Mutational analysis of an antibody Fv designed against a Flavobacteriales sorting domain protein

The target was a Flavobacteriales protein containing a secretion system C-terminal sorting domain. Its binding site combined several strands with neighbouring loops and offered hydrophobic, charged and polar groups. All structures were computer models, and effects on binding were predicted from them rather than measured.

Target sequence: MRNIIFFIFYIFIGITQLSAQTGTRHNPMSLQNEEKVVLISPNPATNQITVNASKVSTKVNSIAIYSIIGNEVLNIRPESNTVVMNVANLKKGKYIVKTFFSNGNSEVTTLIKN

Starting Fv: VH: QVQLQESGPGLVKPSETLSLTCTVSGGSIIDEFVDWGWIRQPPGKGLEWIGSIDLGVIREYNPSLKSRVTISVDTSKNQFSLKMNSMTAADTAVYYCARLKYVRGRSSGGPVGPAFDYWGQGTLVTVSS VL: QSALTQPPSVSGAPGQRVAISCTGSSANIGADALPHWYQQLPRTAPKLLIYGGNNRPSGVPDRFSGSQSGTSASLVITGLQPEDEADYFCQSWDSSNGYQVFGTGTKVTVL

Backbone model:
């Protein structure tokens, strides 16, 4: 029995129902995902949002908002991991908020603007 | 199981445009937890990041290459592509596509630098007249 | 962007310990910049070996480990085996711009 292929298919099926129970959720050829550390509220938004990455000590370097076609519509360089952004001038629609950390990593979150 | 496979020409003439495609199977190219990247390796040298694309639309490029590189996505085929203009002999390399994964450190619980966790097998591109 | 500096080669006999250095600047390696390591077997693609300084992906033997001090990091292989003969690359990023930076590579030879 090929253990890696069998585990991979078994884990994928089980993960849709019960993903975090055992070490078998480890894919030998991939990294384990963790929950997002950036939270955006309110979402949907009207005038402003709070981008909250206070769960982690890694510094936020910048936050960028993109339209769904990839145009950058807002970019700031905050001094905190809890950041208020004015979005009142954004047109109604769906946006991508990308948070860039000082360690070169990033995280994306969907924003719905009313 | 995510797999990546490069395709495209192995030989490009000087001043012409390289066009490579990476086909992704076993996972969606549109994924909030990963970016998709191109890396090259000249003979006998180190690895060089060319650029990456996130959610099919957000692009980052190596500043030294940015003026001649475009990365794009075809979501219907689950593919992403590299175009590199004005090729020279210095661009001869093995070209890899790879998945760039958001990862976390054990001690902080927060993000650490992103890692390339799945790679294509690579394709040699030779620039020769 | 400059590459991270690695020795061109290291060697050891089976069962021995070898260490591969990766040296950068404080923008590349330090408390907030935890390098990754890749193994590249002959004529194959690189494979992630160590991430975030000292974390092993599933399936990587515990004889591989990472360490870091100042602007330098090391990949350590204990109990060296013939299948460990490969090229090894470190990776970090430039914290001033967030772009990926790879090391020059180290060939490990098993004697």
């Amino acid at each position: 029995m090929r253990n890696i292929i069998f585990f991979i298919f078994y884990i994928f099926i089980g993960i849709t129902q019960l993903s975090a129970q055992t070490g078998t959720r480890h894919n030998p050829m991939s990294l384990q995902n963790e929950e997002k550390v950036v939270l955006i509220s309110p979402n949907p938004a009207t005038n402003q949002i709070t981008v909250n990455a206070s769960k982690v000590s890694t510094k936020v370097n910048s936050i960028a908002i993109y339209s769904i076609i990839g145009n950058e519509v807002l970019n700031i360089r905050p001094e905190s991991n809890t950041v208020v952004m004015n979005v009142a001038n954004l047109k109604k629609g769906k946006y991508i908020v990308k948070t860039f950390f000082s360690n070169g990593n990033s995280e994306v979150t969907t924003l719905i603007k009313n | 199981q995510v797999q990546l496979q490069e395709s495209g020409p192995g030989l490009v003439k000087p001043s012409e445009t390289l066009s490579l495609t990476c086909t992704v199977s076993g996972g969606s190219i549109i994924d909030e937890f990963v970016d998709w990247g191109w890396i090259r390796q000249p003979p006998g040298k180190g690895l060089e990041w060319i650029g990456s694309i996130d959610l099919g639309v957000i692009r980052e490029y190596n500043p030294s290459l940015k003026s001649r590189v475009t990365i794009s996505v075809d979501t219907s085929k689950n593919q992403f592509s590299l175009k590199m203009n004005s090729m020279t002999a210095a661009d001869t390399a093995v070209y890899y596509c790879a998945r760039l994964k958001y990862v976390r450190g054990r001690s902080s619980g927060g993000p650490v630098g992103p890692a390339f966790d799945y790679w294509g097998q690579g394709t040699l591109v030779t620039v020769s007249s | 962007q400059s590459a991270l500096t690695q020795p061109p080669s290291v060697s050891g006999a089976p069962g021995q310990r070898v260490a591969i250095s990766c040296t950068g600047s404080s923008a590349n390696i330090g408390a907030d910049a935890l390098p990754h390591w890749y193994q590249q077997l002959p004529r194959t693609a690189p494979k992630l070996l160590i991430y975030g300084g000292n974390n092993r992906p599933s399936g990587v033997p515990d004889r591989f480990s990472g360490s870091q001090s100042g602007t330098s990091a090391s990949l350590v292989i204990t109990g060296l085996q013939p299948e460990d003969e490969a090229d090894y690359f470190c990776q970090s990023w430039d914290s001033s711009n967030g772009y990926q930076v790879f090391g020059t590579g180290t060939k490990v030879t098993v004697l």

Residues are numbered sequentially along each chain, without an antibody numbering scheme. Binder residues are labelled heavy or light, and all others belong to the target.

Round 1 combined heavy I58V with light Y51T and P57Y, giving a large predicted loss. Heavy Ile58 in CDR-H2 had rested against target Tyr66, Ile96 and Lys98, and light Tyr51 in the framework against Leu31, while light Pro57 had no stable partner. Shortening the first two may have removed hydrophobic packing, but the variant could not be placed reliably.

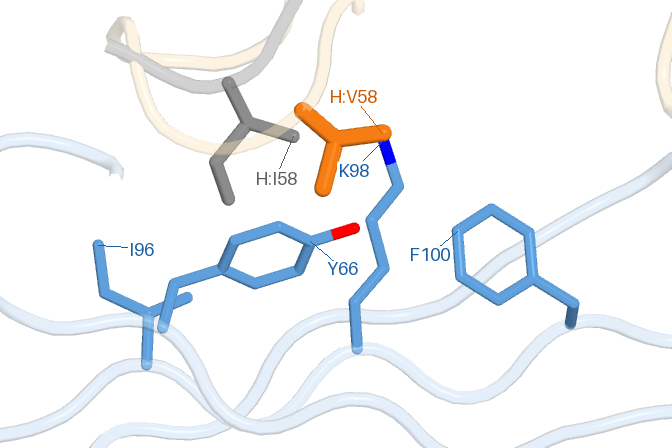
Heavy I58V overlaid on the parent's pose, with the old side chain gray, the new one orange and target Tyr66, Ile96, Lys98 and Phe100 blue. Only one of the repeated predictions is pictured each time, with dashes for its possible hydrogen bonds; the text follows the consensus of the predictions, so the two can differ.

In round 2, heavy V57I and P114T with light W93F left predicted binding essentially unchanged, and the parent was retained. Heavy Ile57 kept target Gly70 but lost Ile69, heavy Thr114 only grazed the loop around Gly104, and light Phe93, lacking the indole NH, gave up hydrogen bonds to the Ser102 and Asn103 backbone. New contacts in the shifted pose, including a backbone hydrogen bond from heavy Gly113 to Asn105, may have compensated.

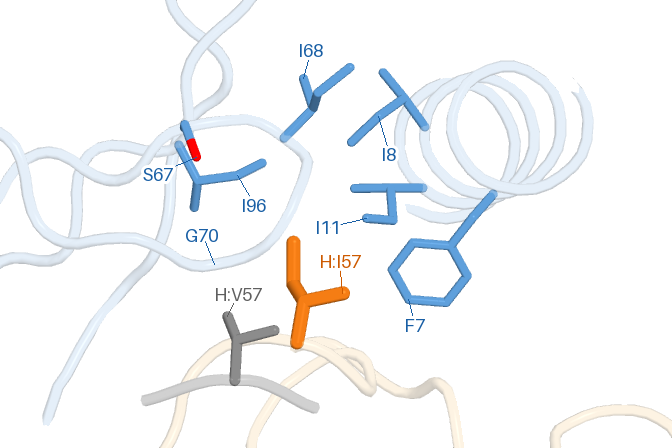
Heavy V57I, with target residues including Ile68, Gly70 and Ile96.

Round 3 introduced heavy R104K and P111L into CDR-H3 and was predicted to bind far worse. Heavy Arg104 had hydrogen-bonded to the target Glu35 backbone and touched Val37, while heavy Pro111 had lain against Val56 and Asn105, its backbone bonded to Asn103. No dependable model emerged to show which mutation was responsible.

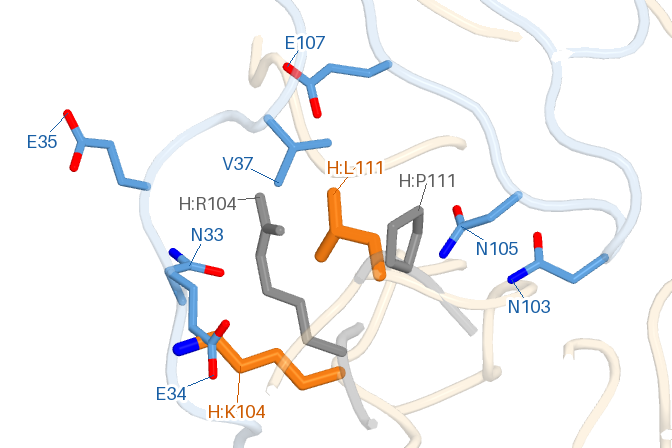
Heavy R104K and P111L overlaid on the parent's pose, near target Glu35, Val37, Asn103 and Asn105.

Heavy R104L and P111Y, joined by light G98A in round 4, greatly underperformed in silico. Leucine could not supply arginine's side-chain hydrogen bond, and tyrosine replaced a compact proline with a bulky ring; light Gly98 had made no lasting contact. The pose was too uncertain to confirm either explanation.

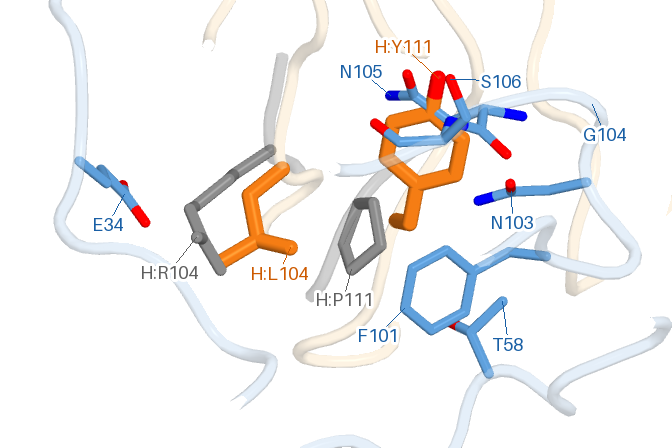
Heavy R104L and P111Y overlaid on the parent's pose, near target Glu34, Thr58, Phe101 and Asn105.

Round 5 paired heavy K101H with Y102N in CDR-H3, producing a large predicted gain and a new parent. Heavy Lys101 had simply leaned on target Leu31; in the shifted pose, histidine also bonded to its backbone and reached Gln32. Heavy Tyr102 had packed against Asn105 and Ser106, whereas asparagine hydrogen-bonded to both the backbone and side chain of Ser106. Compact polar residues apparently suited these exposed groups, although neither mutation was tested alone.

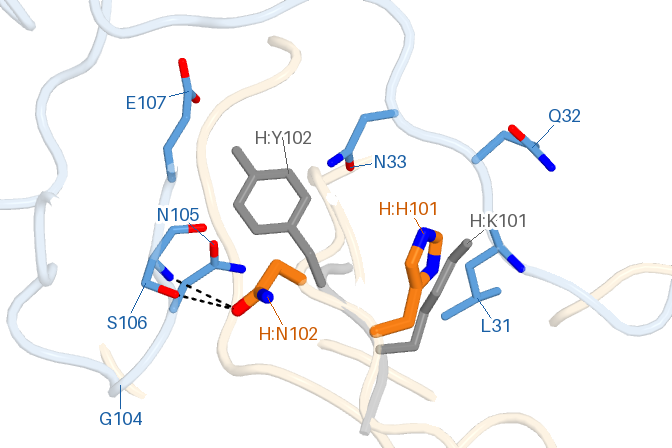
Heavy K101H and Y102N, with target Leu31, Gln32, Asn105 and Ser106.

In round 6, heavy V103M was predicted to bind better and was carried forward. Methionine kept valine's backbone hydrogen bond to target Asn105 but not its contact with Leu31. As the pose moved, heavy His101 gained Met29 and lost its bond to Leu31, which also parted from light Leu48 and Tyr51. These contacts did not readily explain the gain.

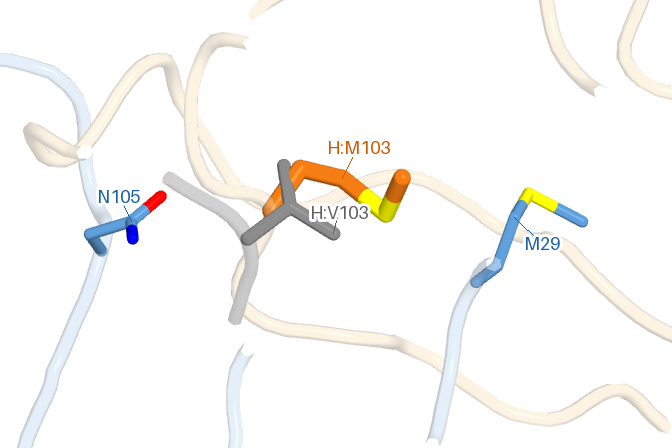
Heavy V103M, with the previous binder overlaid on the new pose beside target Met29 and Asn105.

Round 7, comprising heavy R99G, R104H and P111Y, underperformed the parent in silico. Heavy position 99 had no stable contact before or after. Heavy His104 still met target Val37 but lacked arginine's bond to Glu35 and the salt bridge it made to Glu107 in this parent. Heavy Pro111 had nestled among Val56, Thr58, Phe101 and Asn105, whereas tyrosine only brushed Thr58 and Asn103, suggesting a poor fit.

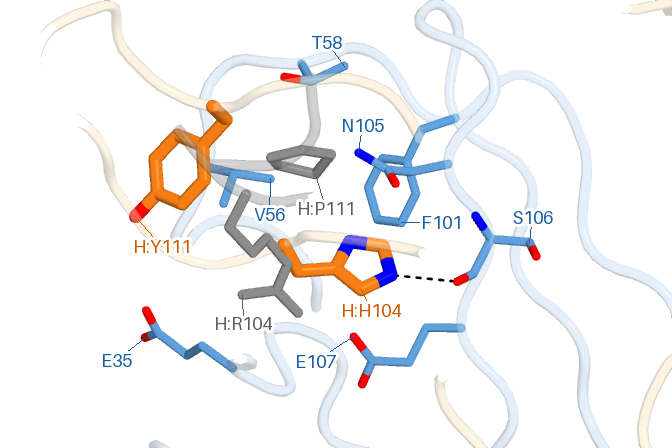
Heavy R104H and P111Y, with target Glu35, Val56, Thr58, Phe101 and Glu107.

Heavy F33S and P114Y brought a large predicted loss in round 8. Serine removed the CDR-H1 contact between heavy Phe33 and target Glu34. Heavy Tyr114 retained Gly104 and Asn105 and added a hydrogen bond to Ser106, but heavy Asn102 stopped packing there. The new bond may have been outweighed by lost packing or by the removal of proline's rigidity.

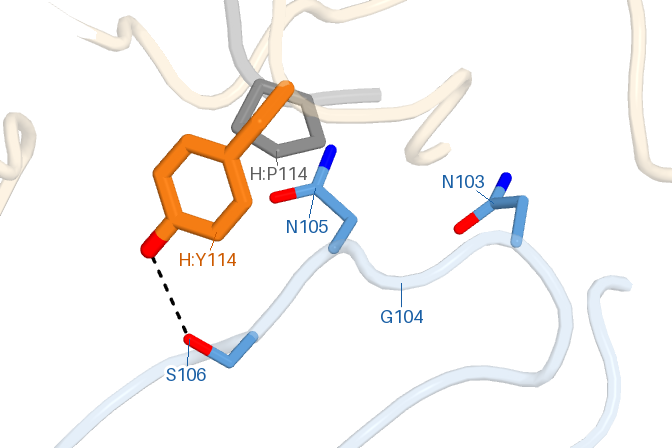
Heavy P114Y, with target Asn103, Gly104, Asn105 and Ser106.

Round 9 tested light D32T in CDR-L1, which was neutral in silico and was not kept. Both residues bonded to target Asn103 through their backbone, which plausibly made the exchange of one small polar side chain for another unimportant.

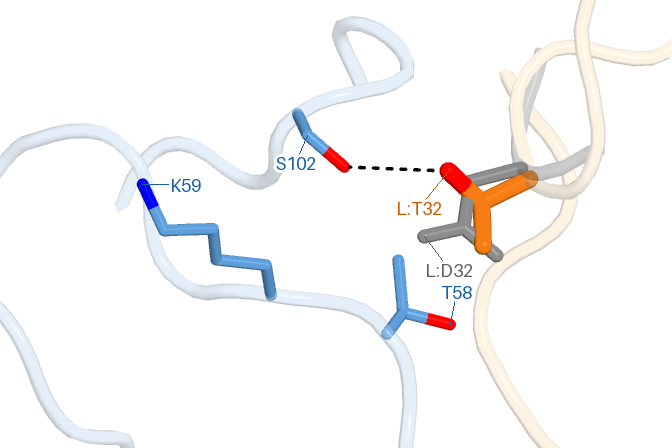
Light D32T, with target Thr58, Lys59 and Ser102.

With heavy E32W, V57M and E60M, round 10 was predicted to bind much worse. Heavy Glu32 had formed a salt bridge with target Lys36, heavy Val57 had covered Ile69 and Gly70, and heavy Glu60 had skimmed Phe100. Tryptophan could not preserve the charge pairing, but without a trustworthy pose the cause remained open.

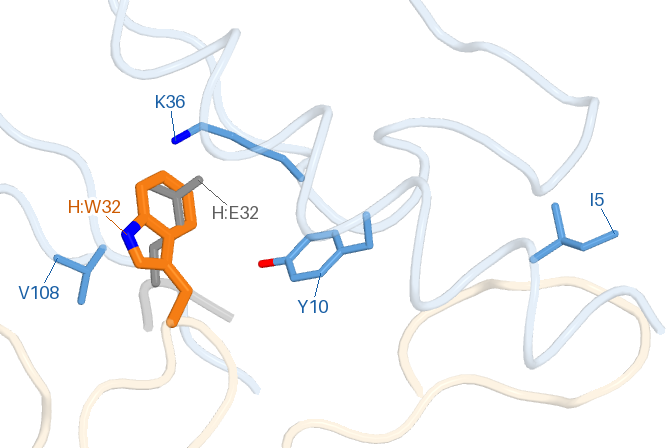
Heavy E32W, with target Ile5, Tyr10, Lys36 and Val108.

In round 11, heavy R99V and light D32F gave a predicted loss. Heavy Val99 reached target Met29, which arginine had not, but light Phe32 lost the backbone bond to Asn103, and light Ala33 also left that residue. Since threonine had been tolerated at light position 32, the bulkier ring may have displaced CDR-L1, though its effect was not isolated.

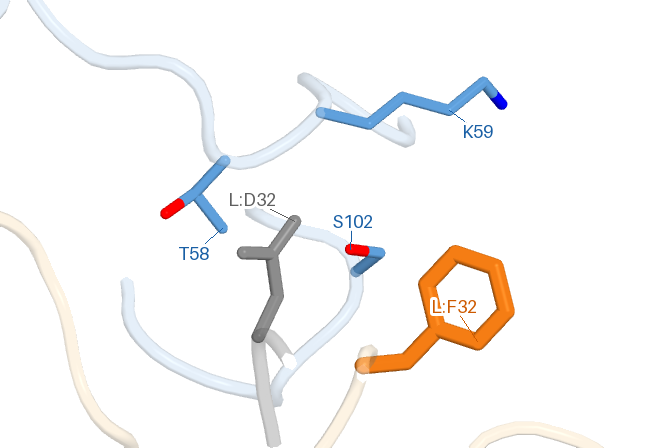
Light D32F, with target Thr58, Lys59 and Ser102.

Heavy P111S, alone in round 12, underperformed in silico. Serine held none of proline's contacts with target Val56, Thr58, Phe101, Asn103 or Asn105. In the altered pose, heavy Gly110 picked up a backbone bond to Asn103, but heavy Asn102 lost packing and heavy Arg104 lost its bond to Glu35. A nonpolar side chain here probably helped to anchor the surrounding loop.

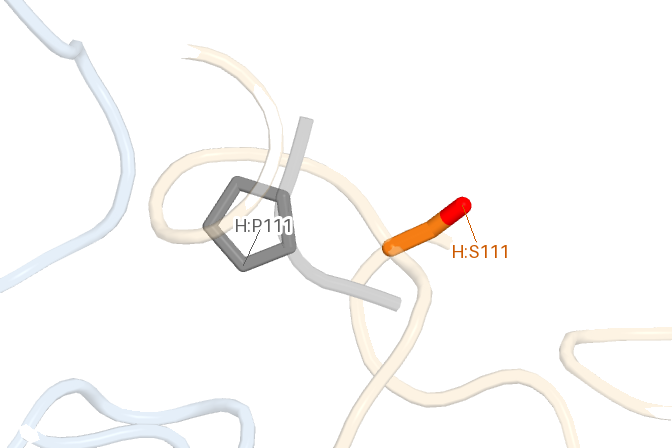
Heavy P111S, with the parent overlaid on the new pose and no target residue near enough to draw.

Round 13 combined heavy E32F and R104Y for a large predicted loss. Heavy Phe32 made only glancing contacts in place of the salt bridge to target Lys36. Heavy Tyr104 hydrogen-bonded to Glu107 but surrendered the salt bridge there and the contacts with Glu35 and Val37. Removing complementary charges was a likely cause.

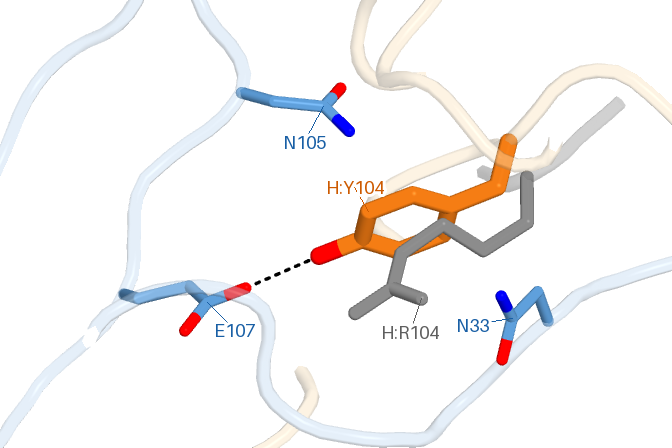
Heavy R104Y, with the parent overlaid on the new pose beside target Asn33, Asn105 and Glu107.

Heavy F33Q and G113L with light S58L, in round 14, were predicted to bind far worse. Heavy Phe33 had contacted target Glu34 and the heavy Gly113 backbone had bonded to Asn105, while light Ser58 had no regular partner. Leucine may have disturbed a loop shape that glycine allowed, but no reliable complex was obtained.

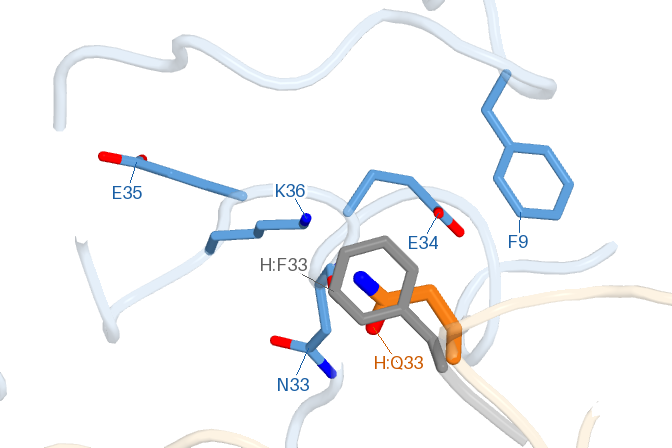
Heavy F33Q overlaid on the parent's pose, near target Glu34, Glu35 and Lys36.

In round 15, heavy V57Y and light W93H underperformed by a wide margin in silico. Heavy Tyr57 lost valine's hold on target Ile69 and Gly70, and heavy Ile58 slipped off Ile96. Light His93 kept Gly104 but, unlike tryptophan, missed Asn103. Excess bulk in CDR-H2, reduced surface in CDR-L3, or both could have shifted the pose.

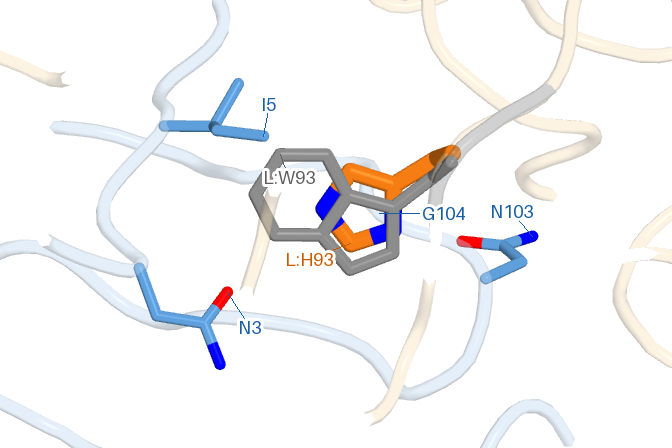
Light W93H, with the parent overlaid on the new pose beside target Asn103 and Gly104.

Round 16 combined heavy R104K and P111L with light Y99Q, outperformed the parent in silico, and was kept. Heavy Lys104 preserved the contacts with target Glu35 and Val37 while exchanging the Glu107 salt bridge for one with Glu34. Heavy Leu111 retained proline's packing and extended it to Val37, though the backbone bond to Thr58 disappeared. Light position 99 remained without a stable contact. Elsewhere, heavy Arg106 and light Ser58 engaged His26, while heavy Asn102 and light Ala33 lost some packing. The same heavy pair had given a large predicted loss in round 3, so its effect presumably depended on the intervening CDR-H3 mutations, on light Y99Q, or on both.

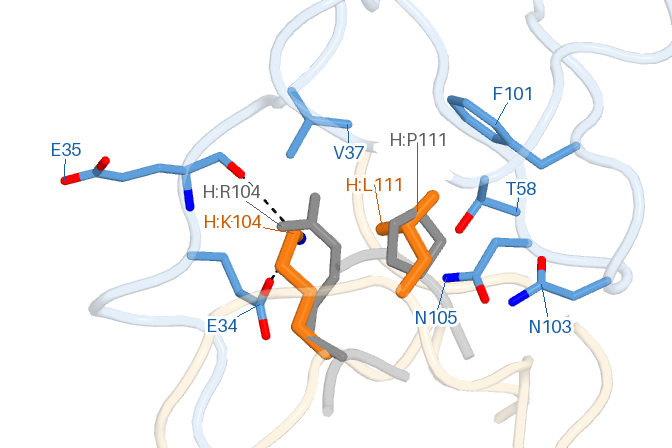
Heavy R104K and P111L, with target Glu34, Glu35, Val37, Thr58 and Phe101.

The round 16 design was the best overall and was predicted to bind far better than the starting Fv. It carried heavy K101H, Y102N, V103M, R104K and P111L, together with light Y99Q.

Final Fv: VH: QVQLQESGPGLVKPSETLSLTCTVSGGSIIDEFVDWGWIRQPPGKGLEWIGSIDLGVIREYNPSLKSRVTISVDTSKNQFSLKMNSMTAADTAVYYCARLHNMKGRSSGGLVGPAFDYWGQGTLVTVSS VL: QSALTQPPSVSGAPGQRVAISCTGSSANIGADALPHWYQQLPRTAPKLLIYGGNNRPSGVPDRFSGSQSGTSASLVITGLQPEDEADYFCQSWDSSNGQQVFGTGTKVTVL

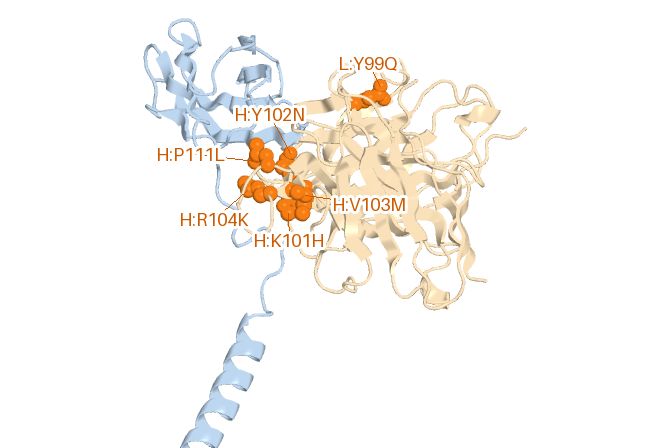
The whole final complex, with the target pale blue, the binder pale orange and side chains differing from the start as orange spheres.

Taken together, the predictions favored an interface centred on CDR-H3. Its preferred residues were compact hydrogen-bonding ones at heavy 101 and 102, methionine at heavy 103, a positive charge at heavy 104 facing the target's glutamates, and proline or, in a suitable background, leucine at heavy 111 against Val56 and Phe101. Backbone bonds to Asn103 and Asn105 held the target loop, with heavy Pro114 and light Trp93 packed alongside. Around this centre, the best models kept acidic heavy Glu32 and Asp54 opposite Lys36 and Lys98, aromatic heavy Phe33 near Glu34, and aliphatic heavy Leu55, Val57 and Ile58 on the patch around Ile69 and Ile96.

The predictions disfavored variants that removed the charges at heavy 32 or 104, placed serine or tyrosine at heavy 111, gave up the ring at heavy 33, or added much bulk at heavy 57, 113 or 114 or light 32. Most of these mutations were tested only in combination, so their individual costs remained inferences that could change with the parent.